The target was a DUF433 domain-containing protein from Sphingomonas, possibly one domain of a longer chain. Its site combined a helical face with neighbouring loops and offered aromatic, acidic and basic side chains to the binder, an antibody Fv.

Target sequence: MTAPDRTPWDGIIVTDPDVCFGKVRIAGTRMYVDHLLEFIEYGGSIDSYLADYSHITRAQLQAALGFTRDLVAAKRNKLKGELRHG

Starting Fv: VH: QVQLQESGPGLVKPSETLSLTCTVSGGSIFFHLWSWVRQPPGKGLEWIGYIQPPRSSGYNPSLKSRLTISVDMSKSQFSLTLSSATAADTAVYYCARDNPSLNTAAVAYWGQGTLVTVSS VL: DIVMTQSPLSLPVTPGEPASISCRSSQSLLLDDDIYLLAWYLQKPGQSPQLLIYLASNRASGVPDRFSGSGSGTDFTLKISRVEAEDVGVYYCMQDLQDSYTFGQGTRLEIK

Predicted structure:
């Protein structure tokens, strides 16, 4: 194991190439972060998601959204860095 | 209570397309994992594929080249098409759904099944 | 694909006696920690399959407590402590670790 970059999502949002085809999921479940995003894209709410998936906590869903926000921020910072090297 | 009902032709000619529809009542089609499973007469269960609306799907690799699963949310239906049918596609076809409260995608709610015979 | 292998394929049982069905997977069904994505189904004659056990050991709602599931890794067992006439049918194990689900071949339980 390489020295990890610490995130607030460690142990909450996980991926493993041998599990669920390596999809990003909530730890302890097979609930995919991209499915949550598609659900919201098409008009779903966190409250309605939790009503159907009763084993999922609000904190876990908020972690999935925060993980996604951090990925977007990281991609934007990489793009800014690449433009500066022009 | 969610209820599932398969419908479609019971007889399909070889080389033609097998098509089935599952009508969902008593619950929303939008938020769940919807599957097709088949069982040739006297044989075991074979998973065909799933759709998780709006766009996520997974197909049995042995059928993937001939298989489409789709959803019509306005009609509360999801469908199966299997092109180039052969006698090996003769089976009872079940539509099914997960139970999201069980922390698993295991299929929990099943339709009654419909026999499709592929024969000239 | 994950191959699921059941044994025995045919299981004649005297009513009131225990029964045991084995299921082996071609790779570990571990999701995380001690969570295994293995389910058991019963298909009674003329009926659709019904879920008996999920997550290897949890009984589905309405399933009598004479049914129990156990196992870990690649080896799983369904036990019936005292077989009743209504238990006749075909039992299937299934994995849902991958998005391509697979069933075992089935075990036909019959009354002697």
């Amino acid at each position: 194991m390489t020295a990890p970059d610490r995130t607030p999502w460690d142990g909450i949002i996980v991926t493993d190439p041998d599990v669920c085809f390596g999809k990003v999921r909530i730890a302890g479940t097979r609930m995919y972060v991209d499915h949550l995003l598609e659900f919201i894209e098409y008009g779903g709410s966190i409250d309605s998601y939790l009503a159907d998936y009763s084993h999922i906590t609000r904190a876990q869903l908020q972690a999935a959204l925060g993980f996604t926000r951090d990925l977007v921020a990281a991609k934007r910072n990489k793009l800014k860095g690449e433009l500066r090297h022009g | 209570q969610v209820q599932l009902q398969e419908s479609g032709p019971g007889l399909v000619k070889p080389s033609e397309t097998l098509s089935l529809t599952c009508t969902v009542s008593g619950g929303s089609i939008f938020f769940h994992l919807w599957s097709w499973v088949r069982q040739p007469p006297g044989k075991g269960l074979e998973w065909i594929g799933y759709i998780q609306p709006p766009r996520s799907s997974g197909y049995n690799p042995s059928l993937k080249s001939r298989l489409t699963i789709s959803v019509d949310m306005s009609k509360s239906q999801f469908s199966l098409t299997l092109s180039s049918a052969t006698a090996a596609d003769t089976a009872v076809y079940y539509c099914a759904r997960d139970n999201p409260s069980l922390n698993t995608a295991a299929v929990a709610y099943w339709g009654q099944g419909t026999l499709v015979t592929v024969s000239s | 694909d994950i191959v699921m292998t059941q044994s025995p394929l045919s299981l004649p049982v005297t009513p009131g006696e225990p029964a045991s069905i084995s299921c082996r997977s071609s790779q570990s069904l571990l999701l995380d920690d001690d969570i295994y994505l293995l389910a058991w189904y019963l298909q009674k004659p003329g009926q659709s399959p019904q879920l008996l056990i999920y997550l290897a050991s949890n009984r589905a709602s309405g399933v009598p407590d004479r049914f129990s599931g156990s196992g870990s890794g690649t080896d799983f067992t369904l036990k019936i402590s005292r077989v009743e006439a209504e238990d006749v049918g075909v039992y299937y194990c299934m994995q849902d670790l991958q998005d391509s689900y697979t069933f075992g071949q089935g075990t036909r339980l019959e009354i002697k």

Antibody residues are marked HC (heavy chain) or LC (light chain) and numbered sequentially along each chain; unmarked residues belong to the target. All structures were modelled, and every effect on binding came from computation rather than experiment. Each design was built on and compared with the incumbent, the best design to that point.

## Design 1: serine, proline, leucine and aspartate

HC S56N/P100Y was combined with LC L37Y/D99T. HC Ser56 had hydrogen-bonded to Glu38, HC Pro100 had met Tyr53 and His55, and LC Leu37 had grazed Arg30. LC Asp99 had contacted Phe21 and Tyr32 and formed salt bridges with Lys23 and Arg30. Predicted binding was reduced. The pose shifted, HC Tyr100 left the proline's partners, and LC Thr99 kept only Phe21. Losing the carboxylate beside basic residues probably contributed.

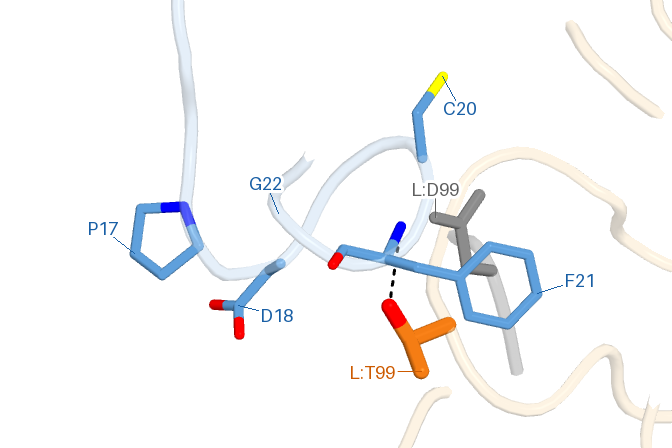
LC D99T near Cys20 and Phe21, with the old binder overlaid on the new pose (old side chain gray, new orange, target blue). Only one of the repeated predictions is pictured each time, with dashes for its possible hydrogen bonds; a bond that most other predictions lack is treated as absent in the text.

## Design 2: CDR-H1 and the light chain

HC F31G accompanied LC L31F/Q98H/Y101F. HC Phe31 had touched Phe39, Asp52 and Tyr53, while LC Leu31 lay against Arg25, Gly28 and Thr29. LC Gln98 and LC Tyr101 had hydrogen-bonded to the Asp18 backbone and Arg30, respectively. The mutations were predicted to destabilize the complex. No reliable pose emerged, leaving the cause unresolved.

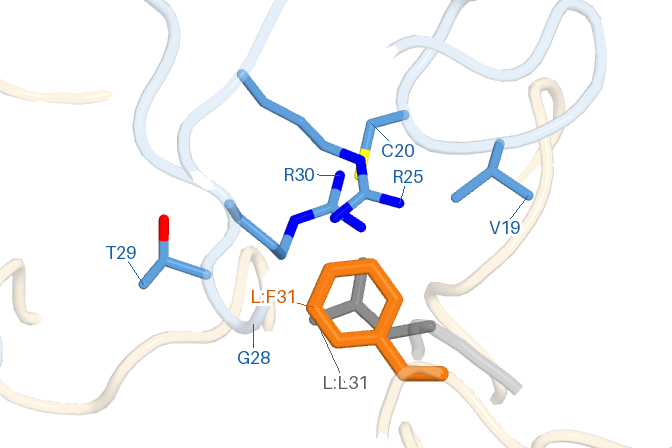
LC L31F with Arg25, Gly28 and Thr29.

## Design 3: adjacent CDR-L1 leucines

HC P53V and LC L30E/L31F/D99V replaced marginal contacts (HC Pro53 with His35, LC Leu30 with Val19) and the more extensive ones of LC Leu31 and LC Asp99. The predicted effect was strongly negative, and the Fv could not be placed with confidence. Valine cannot form the aspartate's salt bridges, which may have been part of the cost.

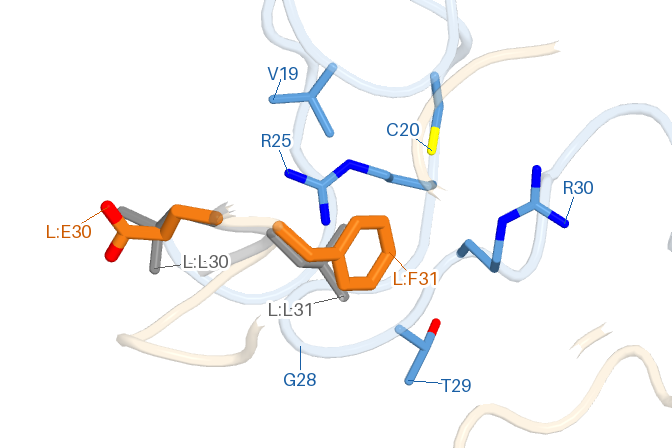
LC L30E/L31F overlaid on the earlier pose, near Val19, Arg25 and Gly28.

## Design 4: within CDR-L1

LC L31V/L37R shortened the leucine beside Gly28 and put a positive charge in place of the one that grazed Arg30. Predicted binding was reduced. The pose was uncertain, so repulsion from Arg30 and poorer packing remained conjectures.

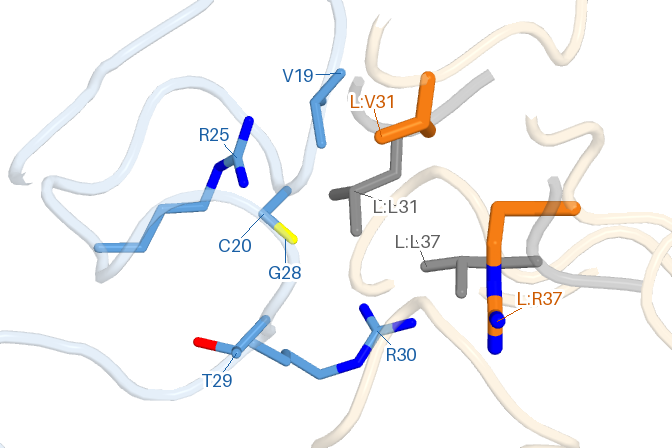
LC L31V/L37R with Gly28, Thr29 and Arg30.

## Design 5: CDR-H2, L1 and L3

HC Q52T was joined by LC L31S/D96Q/L97M. Besides LC Leu31, these affected HC Gln52, hydrogen-bonded to His35; LC Asp96, whose backbone bonded to Arg30; and LC Leu97, which skimmed Val19, Cys20 and Arg30. The complex was predicted to be greatly destabilized. Without a dependable pose, the loss could not be traced to particular contacts.

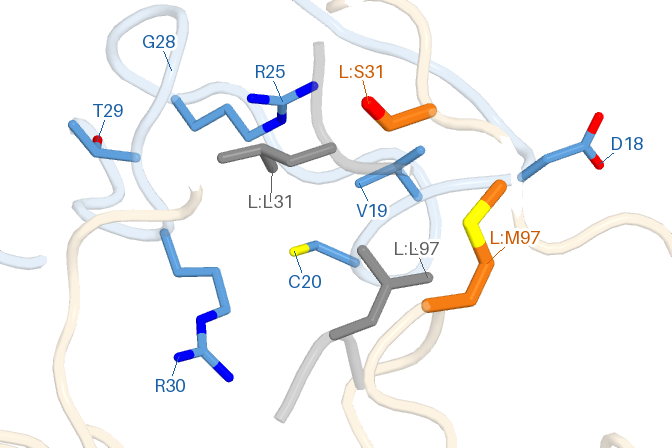
LC L31S/L97M near Val19, Cys20 and Gly28.

## Design 6: glycine in CDR-H1

HC F31G/Q52N and LC L97F/S100I removed the ring beside Phe39, shortened the amide at His35, and enlarged residues lightly touching Val19 and Phe21. Predicted binding was essentially unchanged. HC Gly31 retained the backbone hydrogen bond to Tyr53, HC Asn52 still bonded to His35, and LC Phe97 settled against Val19. The HC Phe31 ring thus appeared dispensable, although new packing may have offset its loss.

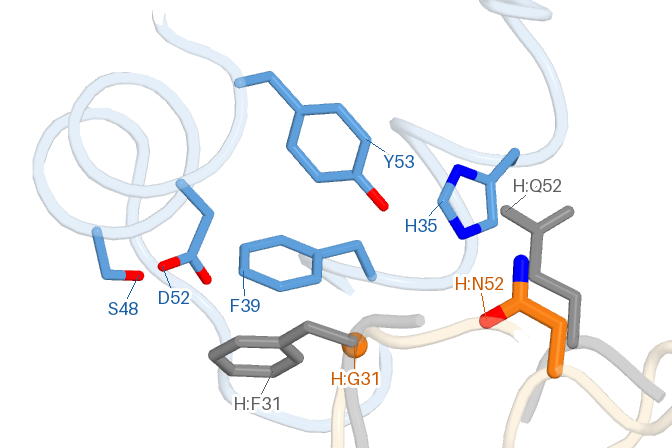
HC F31G/Q52N with His35, Phe39 and Tyr53.

## Design 7: around Asp52

HC H32K/S101A changed residues that had only brushed the target, HC His32 at Asp52 and Tyr53, and HC Ser101 at Asp52, Ser54 and His55. The pair was predicted to stabilize the complex, and this design became the incumbent. HC Lys32 formed a salt bridge with Asp52, while HC Ala101 bonded to it backbone to backbone. Engaging this carboxylate and its main chain plausibly outweighed contacts lost elsewhere, though neither mutation was tested alone.

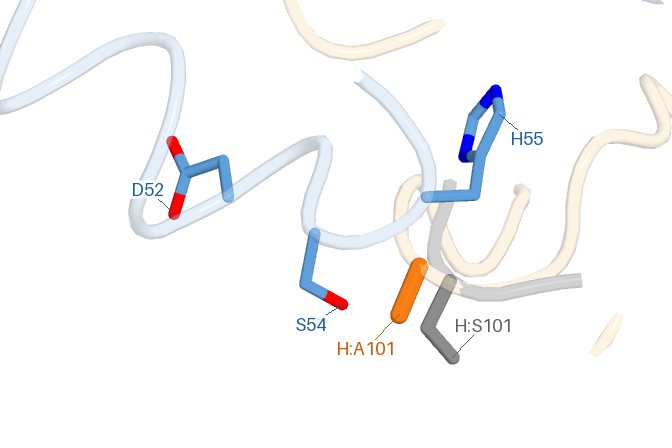
HC S101A with Asp52, Ser54 and His55.

## Design 8: the CDR-H2 tip

HC P54Y/R55M replaced a proline resting against Glu38 and Tyr42 and an arginine salt-bridged to Glu38 and Glu41. The predicted effect was negative. HC Tyr54 retained Tyr42, and HC Met55 lay against His35 and Glu38, but such packing was probably a poor substitute for charge pairing on this acidic helix.

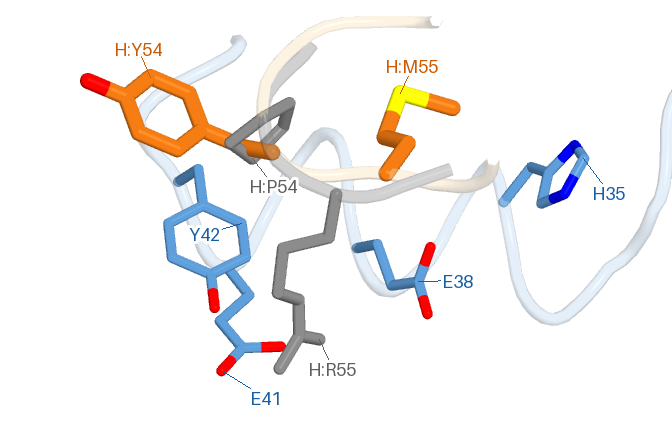
HC P54Y/R55M with Glu38, Glu41 and Tyr42.

## Design 9: methionine and tyrosine

HC F31M/Q52Y came next. In the incumbent, HC Phe31 sat among His35, Phe39, Tyr49 and Tyr53, and HC Gln52 hydrogen-bonded to Tyr53. Predicted stability stayed about level, and the incumbent was kept. HC Met31 preserved the Phe39 contact and the backbone bond to Tyr53, and HC Tyr52 leaned on His35. Added packing may have balanced the loss of the salt bridge between HC Arg55 and Glu38.

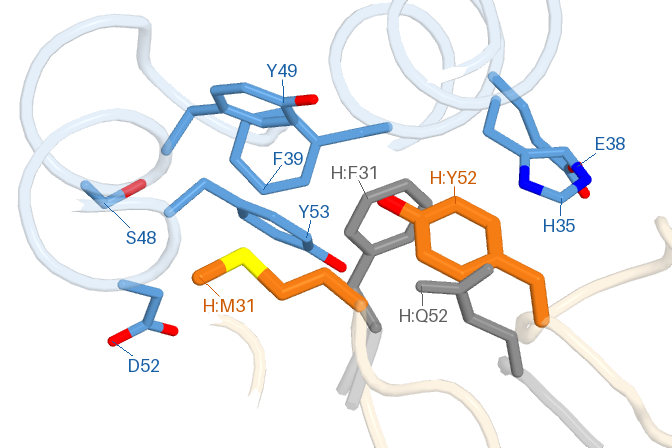
HC F31M/Q52Y with His35, Phe39 and Tyr53.

## Design 10: proline and aspartate

HC P54L altered the proline at Glu38 and Tyr42, while LC D32Y replaced an aspartate paired with Arg25 and hydrogen-bonded to the Gly28 backbone. Predicted binding fell sharply, and modelling gave no trustworthy pose. Removing the charge that complemented Arg25 was a plausible cause, inseparable here from losing the proline.

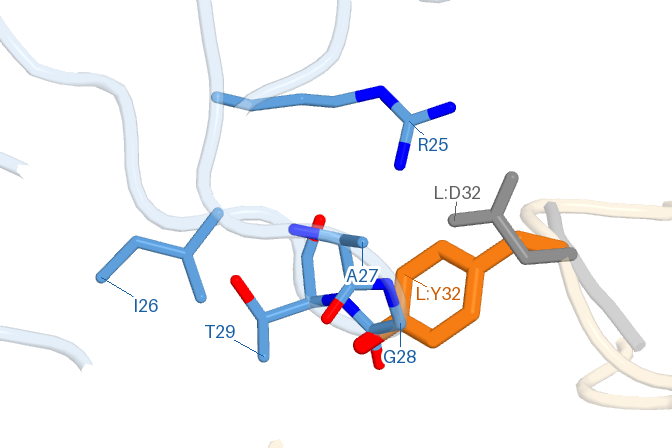
LC D32Y overlaid on the earlier pose, near Arg25 and Gly28.

## Design 11: facing the helix

HC F31V/P54M substituted the phenylalanine in the aromatic cluster and the proline beside Tyr42. The changes were predicted to destabilize the complex. HC Val31 kept Phe39 and the Tyr53 backbone bond, but HC Met54 retained only Tyr42, and HC Ser56 lost its bond to Glu38. Proline's rigidity may have helped position CDR-H2.

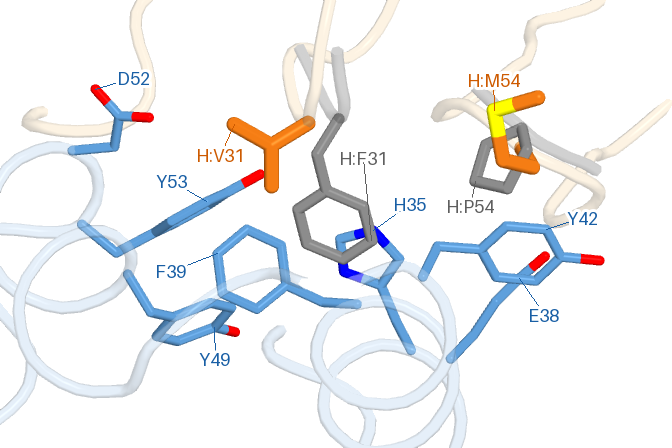
HC F31V/P54M with Glu38, Phe39 and Tyr42.

## Design 12: alanine in each chain

HC P100A and LC L31A trimmed the proline contacting Asp52, Tyr53 and His55 and the leucine covering Arg25, Gly28 and Thr29. The predicted effect was strongly negative. No convincing pose was found, but alanine would offer less nonpolar surface at both sites.

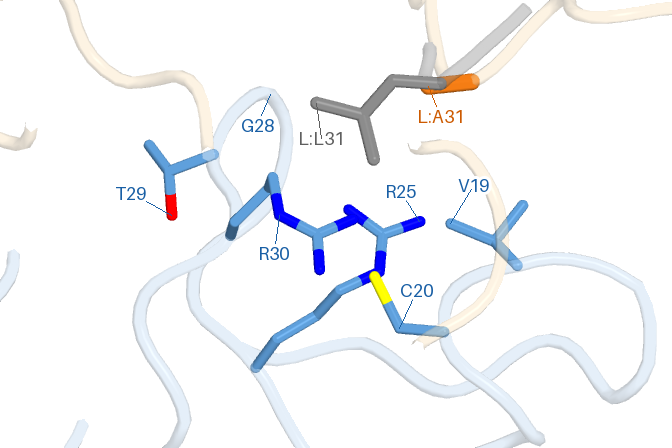
LC L31A with Arg25, Gly28 and Thr29.

## Design 13: across the interface

HC F31L/R55T and LC L31R/D99F changed the residues packed against Phe39 and Gly28, together with the arginine and aspartate that supplied salt bridges. Predicted binding was greatly reduced. HC Leu31 still fitted among the aromatics, and LC Arg31 bonded to the Gly28 backbone. However, HC Thr55 only hydrogen-bonded to Glu38 and LC Phe99 only touched Phe21, making lost charge pairing a likely contributor.

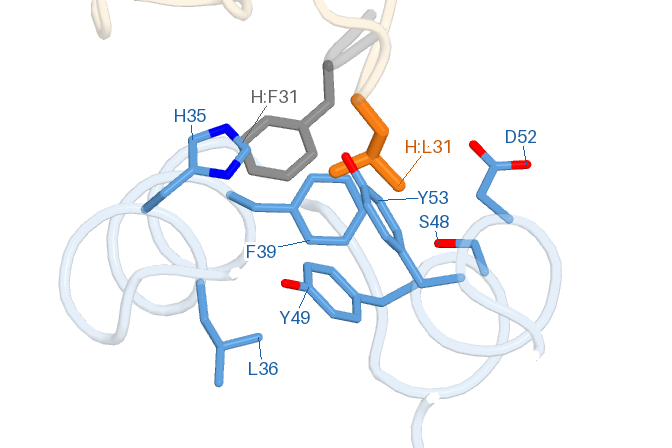
HC F31L with Phe39, Tyr49 and Tyr53.

## Design 14: threonine and aspartate

HC S56T modified a serine hydrogen-bonded to His35 and Glu38, and LC L37D replaced a leucine now packed against Arg30. The complex was predicted to be less stable. LC Asp37 gained a salt bridge with Arg30, but HC Thr56 made only glancing contact with Glu38. The new ion pair apparently did not repay the lost hydrogen bonds and packing.

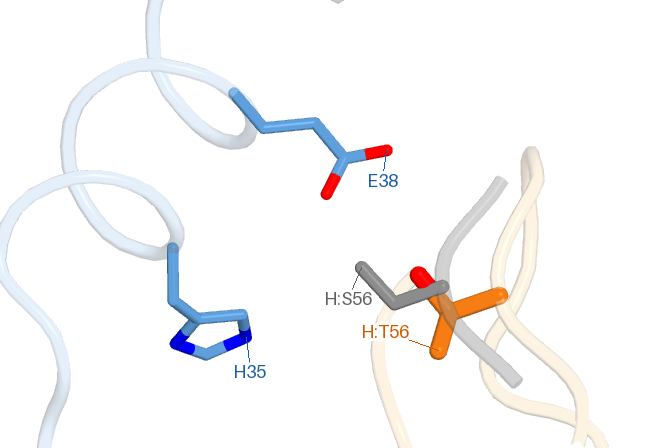
HC S56T with His35 and Glu38.

## Design 15: across the heavy-chain loops

In HC F31M/P53S/S57I/V107L, only HC Phe31, in the aromatic cluster, had been in persistent contact with the target. Predicted binding was improved, and all these mutations passed into the new incumbent. HC Ser53 hydrogen-bonded to Glu38 and touched Tyr42, while HC Met31 met Glu38 and Phe39 and kept the Tyr53 backbone bond. HC Ile57 and HC Leu107 made no lasting contact. The new hydroxyl at Glu38 offered a plausible explanation, but its contribution was not isolated.

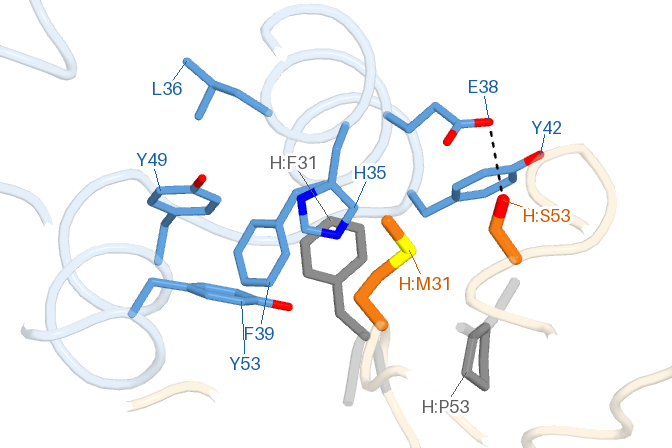
HC F31M/P53S with Glu38, Phe39 and Tyr42.

## Design 16: isoleucine and new rings

HC M31I/K32Y/Q52F was combined with LC Q98H. HC Met31 had contacted Glu38 and Phe39, HC Lys32 had paired with Asp52, and HC Gln52 had skimmed His35 and Tyr53. LC Gln98 had bonded to the backbones of Asp18, Cys20 and Phe21. The predicted effect was negative. HC Ile31 and HC Phe52 packed against Phe39, but the pose shifted, and the lysine's salt bridge, the glutamine's backbone bonds and the HC Ala101 bond disappeared. Packing seemingly could not replace these polar interactions.

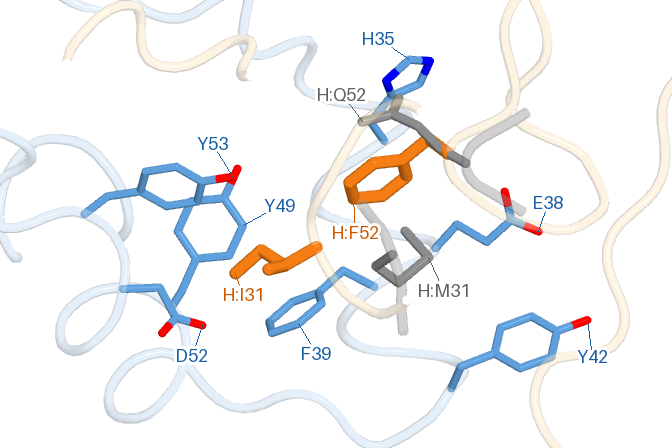
HC M31I/Q52F with His35, Phe39 and Tyr53.

## Design 17: position 31 in both chains

HC M31E and LC L31Q put polar side chains in place of the methionine at Phe39 and the leucine across Arg25, Gly28 and Thr29. They were predicted to destabilize the complex severely. HC Glu31 lay close to Asp52, suggesting repulsion, while LC Gln31 bonded to the Thr29 backbone but lost Arg25 and Gly28.

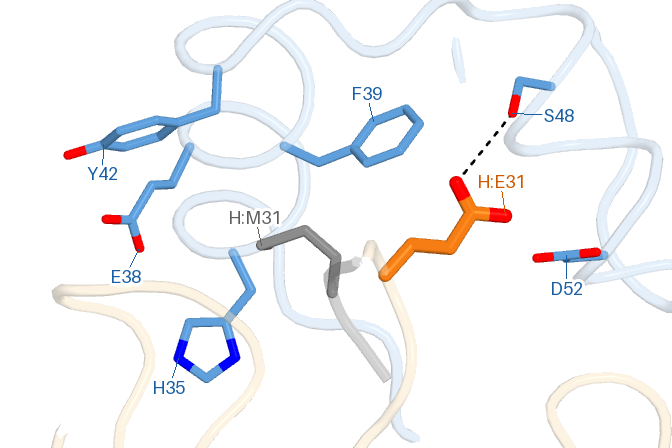
HC M31E with Glu38, Phe39 and Asp52.

## Design 18: CDR-H2, H3 and L1

HC R55F/P100W/A105E and LC Q27H replaced the arginine paired with Glu38 and Glu41, the proline at Tyr53, and residues grazing Arg30 and Asp18. Predicted binding dropped steeply. HC Phe55 offered packing without salt bridges, HC Trp100 moved to Arg30, Met31 and His35, and HC Glu105 found no steady partner. The HC Ala101 bond to Asp52 also vanished, suggesting that the bulky ring had displaced CDR-H3.

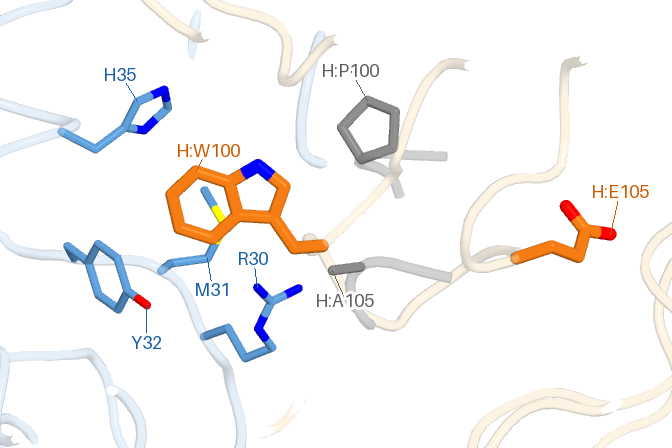
HC P100W/A105E near Arg30, Met31 and His35, with the old binder overlaid on the new pose.

## The resulting antibody and its site

Design 15 was the best overall, carrying HC F31M/H32K/P53S/S57I/S101A/V107L and the original LC. Its predicted binding was far better than that of the start, with moderate confidence in the modelled interface.

Final Fv: VH: QVQLQESGPGLVKPSETLSLTCTVSGGSIFMKLWSWVRQPPGKGLEWIGYIQSPRSIGYNPSLKSRLTISVDMSKSQFSLTLSSATAADTAVYYCARDNPALNTAALAYWGQGTLVTVSS VL: DIVMTQSPLSLPVTPGEPASISCRSSQSLLLDDDIYLLAWYLQKPGQSPQLLIYLASNRASGVPDRFSGSGSGTDFTLKISRVEAEDVGVYYCMQDLQDSYTFGQGTRLEIK

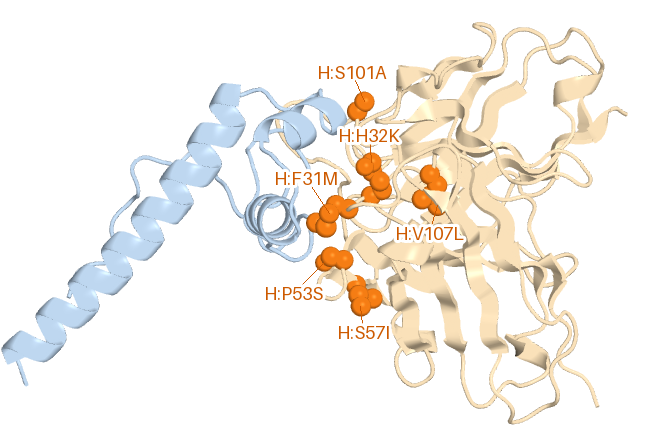
The final complex, with the target pale blue, the binder pale orange and the mutated side chains as orange spheres.

The predictions favored complementary charge at both ends of the site. HC Lys32 and HC Arg55 met the acidic Asp52, Glu38 and Glu41, while LC Asp32 and LC Asp99 met the basic Arg25, Lys23 and Arg30. Small hydroxyl side chains at HC 53 and 56 suited Glu38, and the amide of LC Gln98 suited the exposed backbone from Asp18 to Phe21.

Nonpolar contacts completed the interface. The models favored HC Phe30 and HC Pro54 against Tyr42, compact HC Pro100 and HC Ala101 beside Asp52, and LC Leu31 over Gly28 and Thr29. Every design replacing that leucine had poorer predicted binding, although each also carried other mutations. HC 31 was more permissive, keeping its backbone bond to Tyr53 with varied side chains; the best design had methionine there.

The predictions argued against an acid at HC 31, large rings at HC 100, and exchanging established salt bridges or hydrogen bonds for packing alone. Because mutations always came in groups, these preferences remained inferences.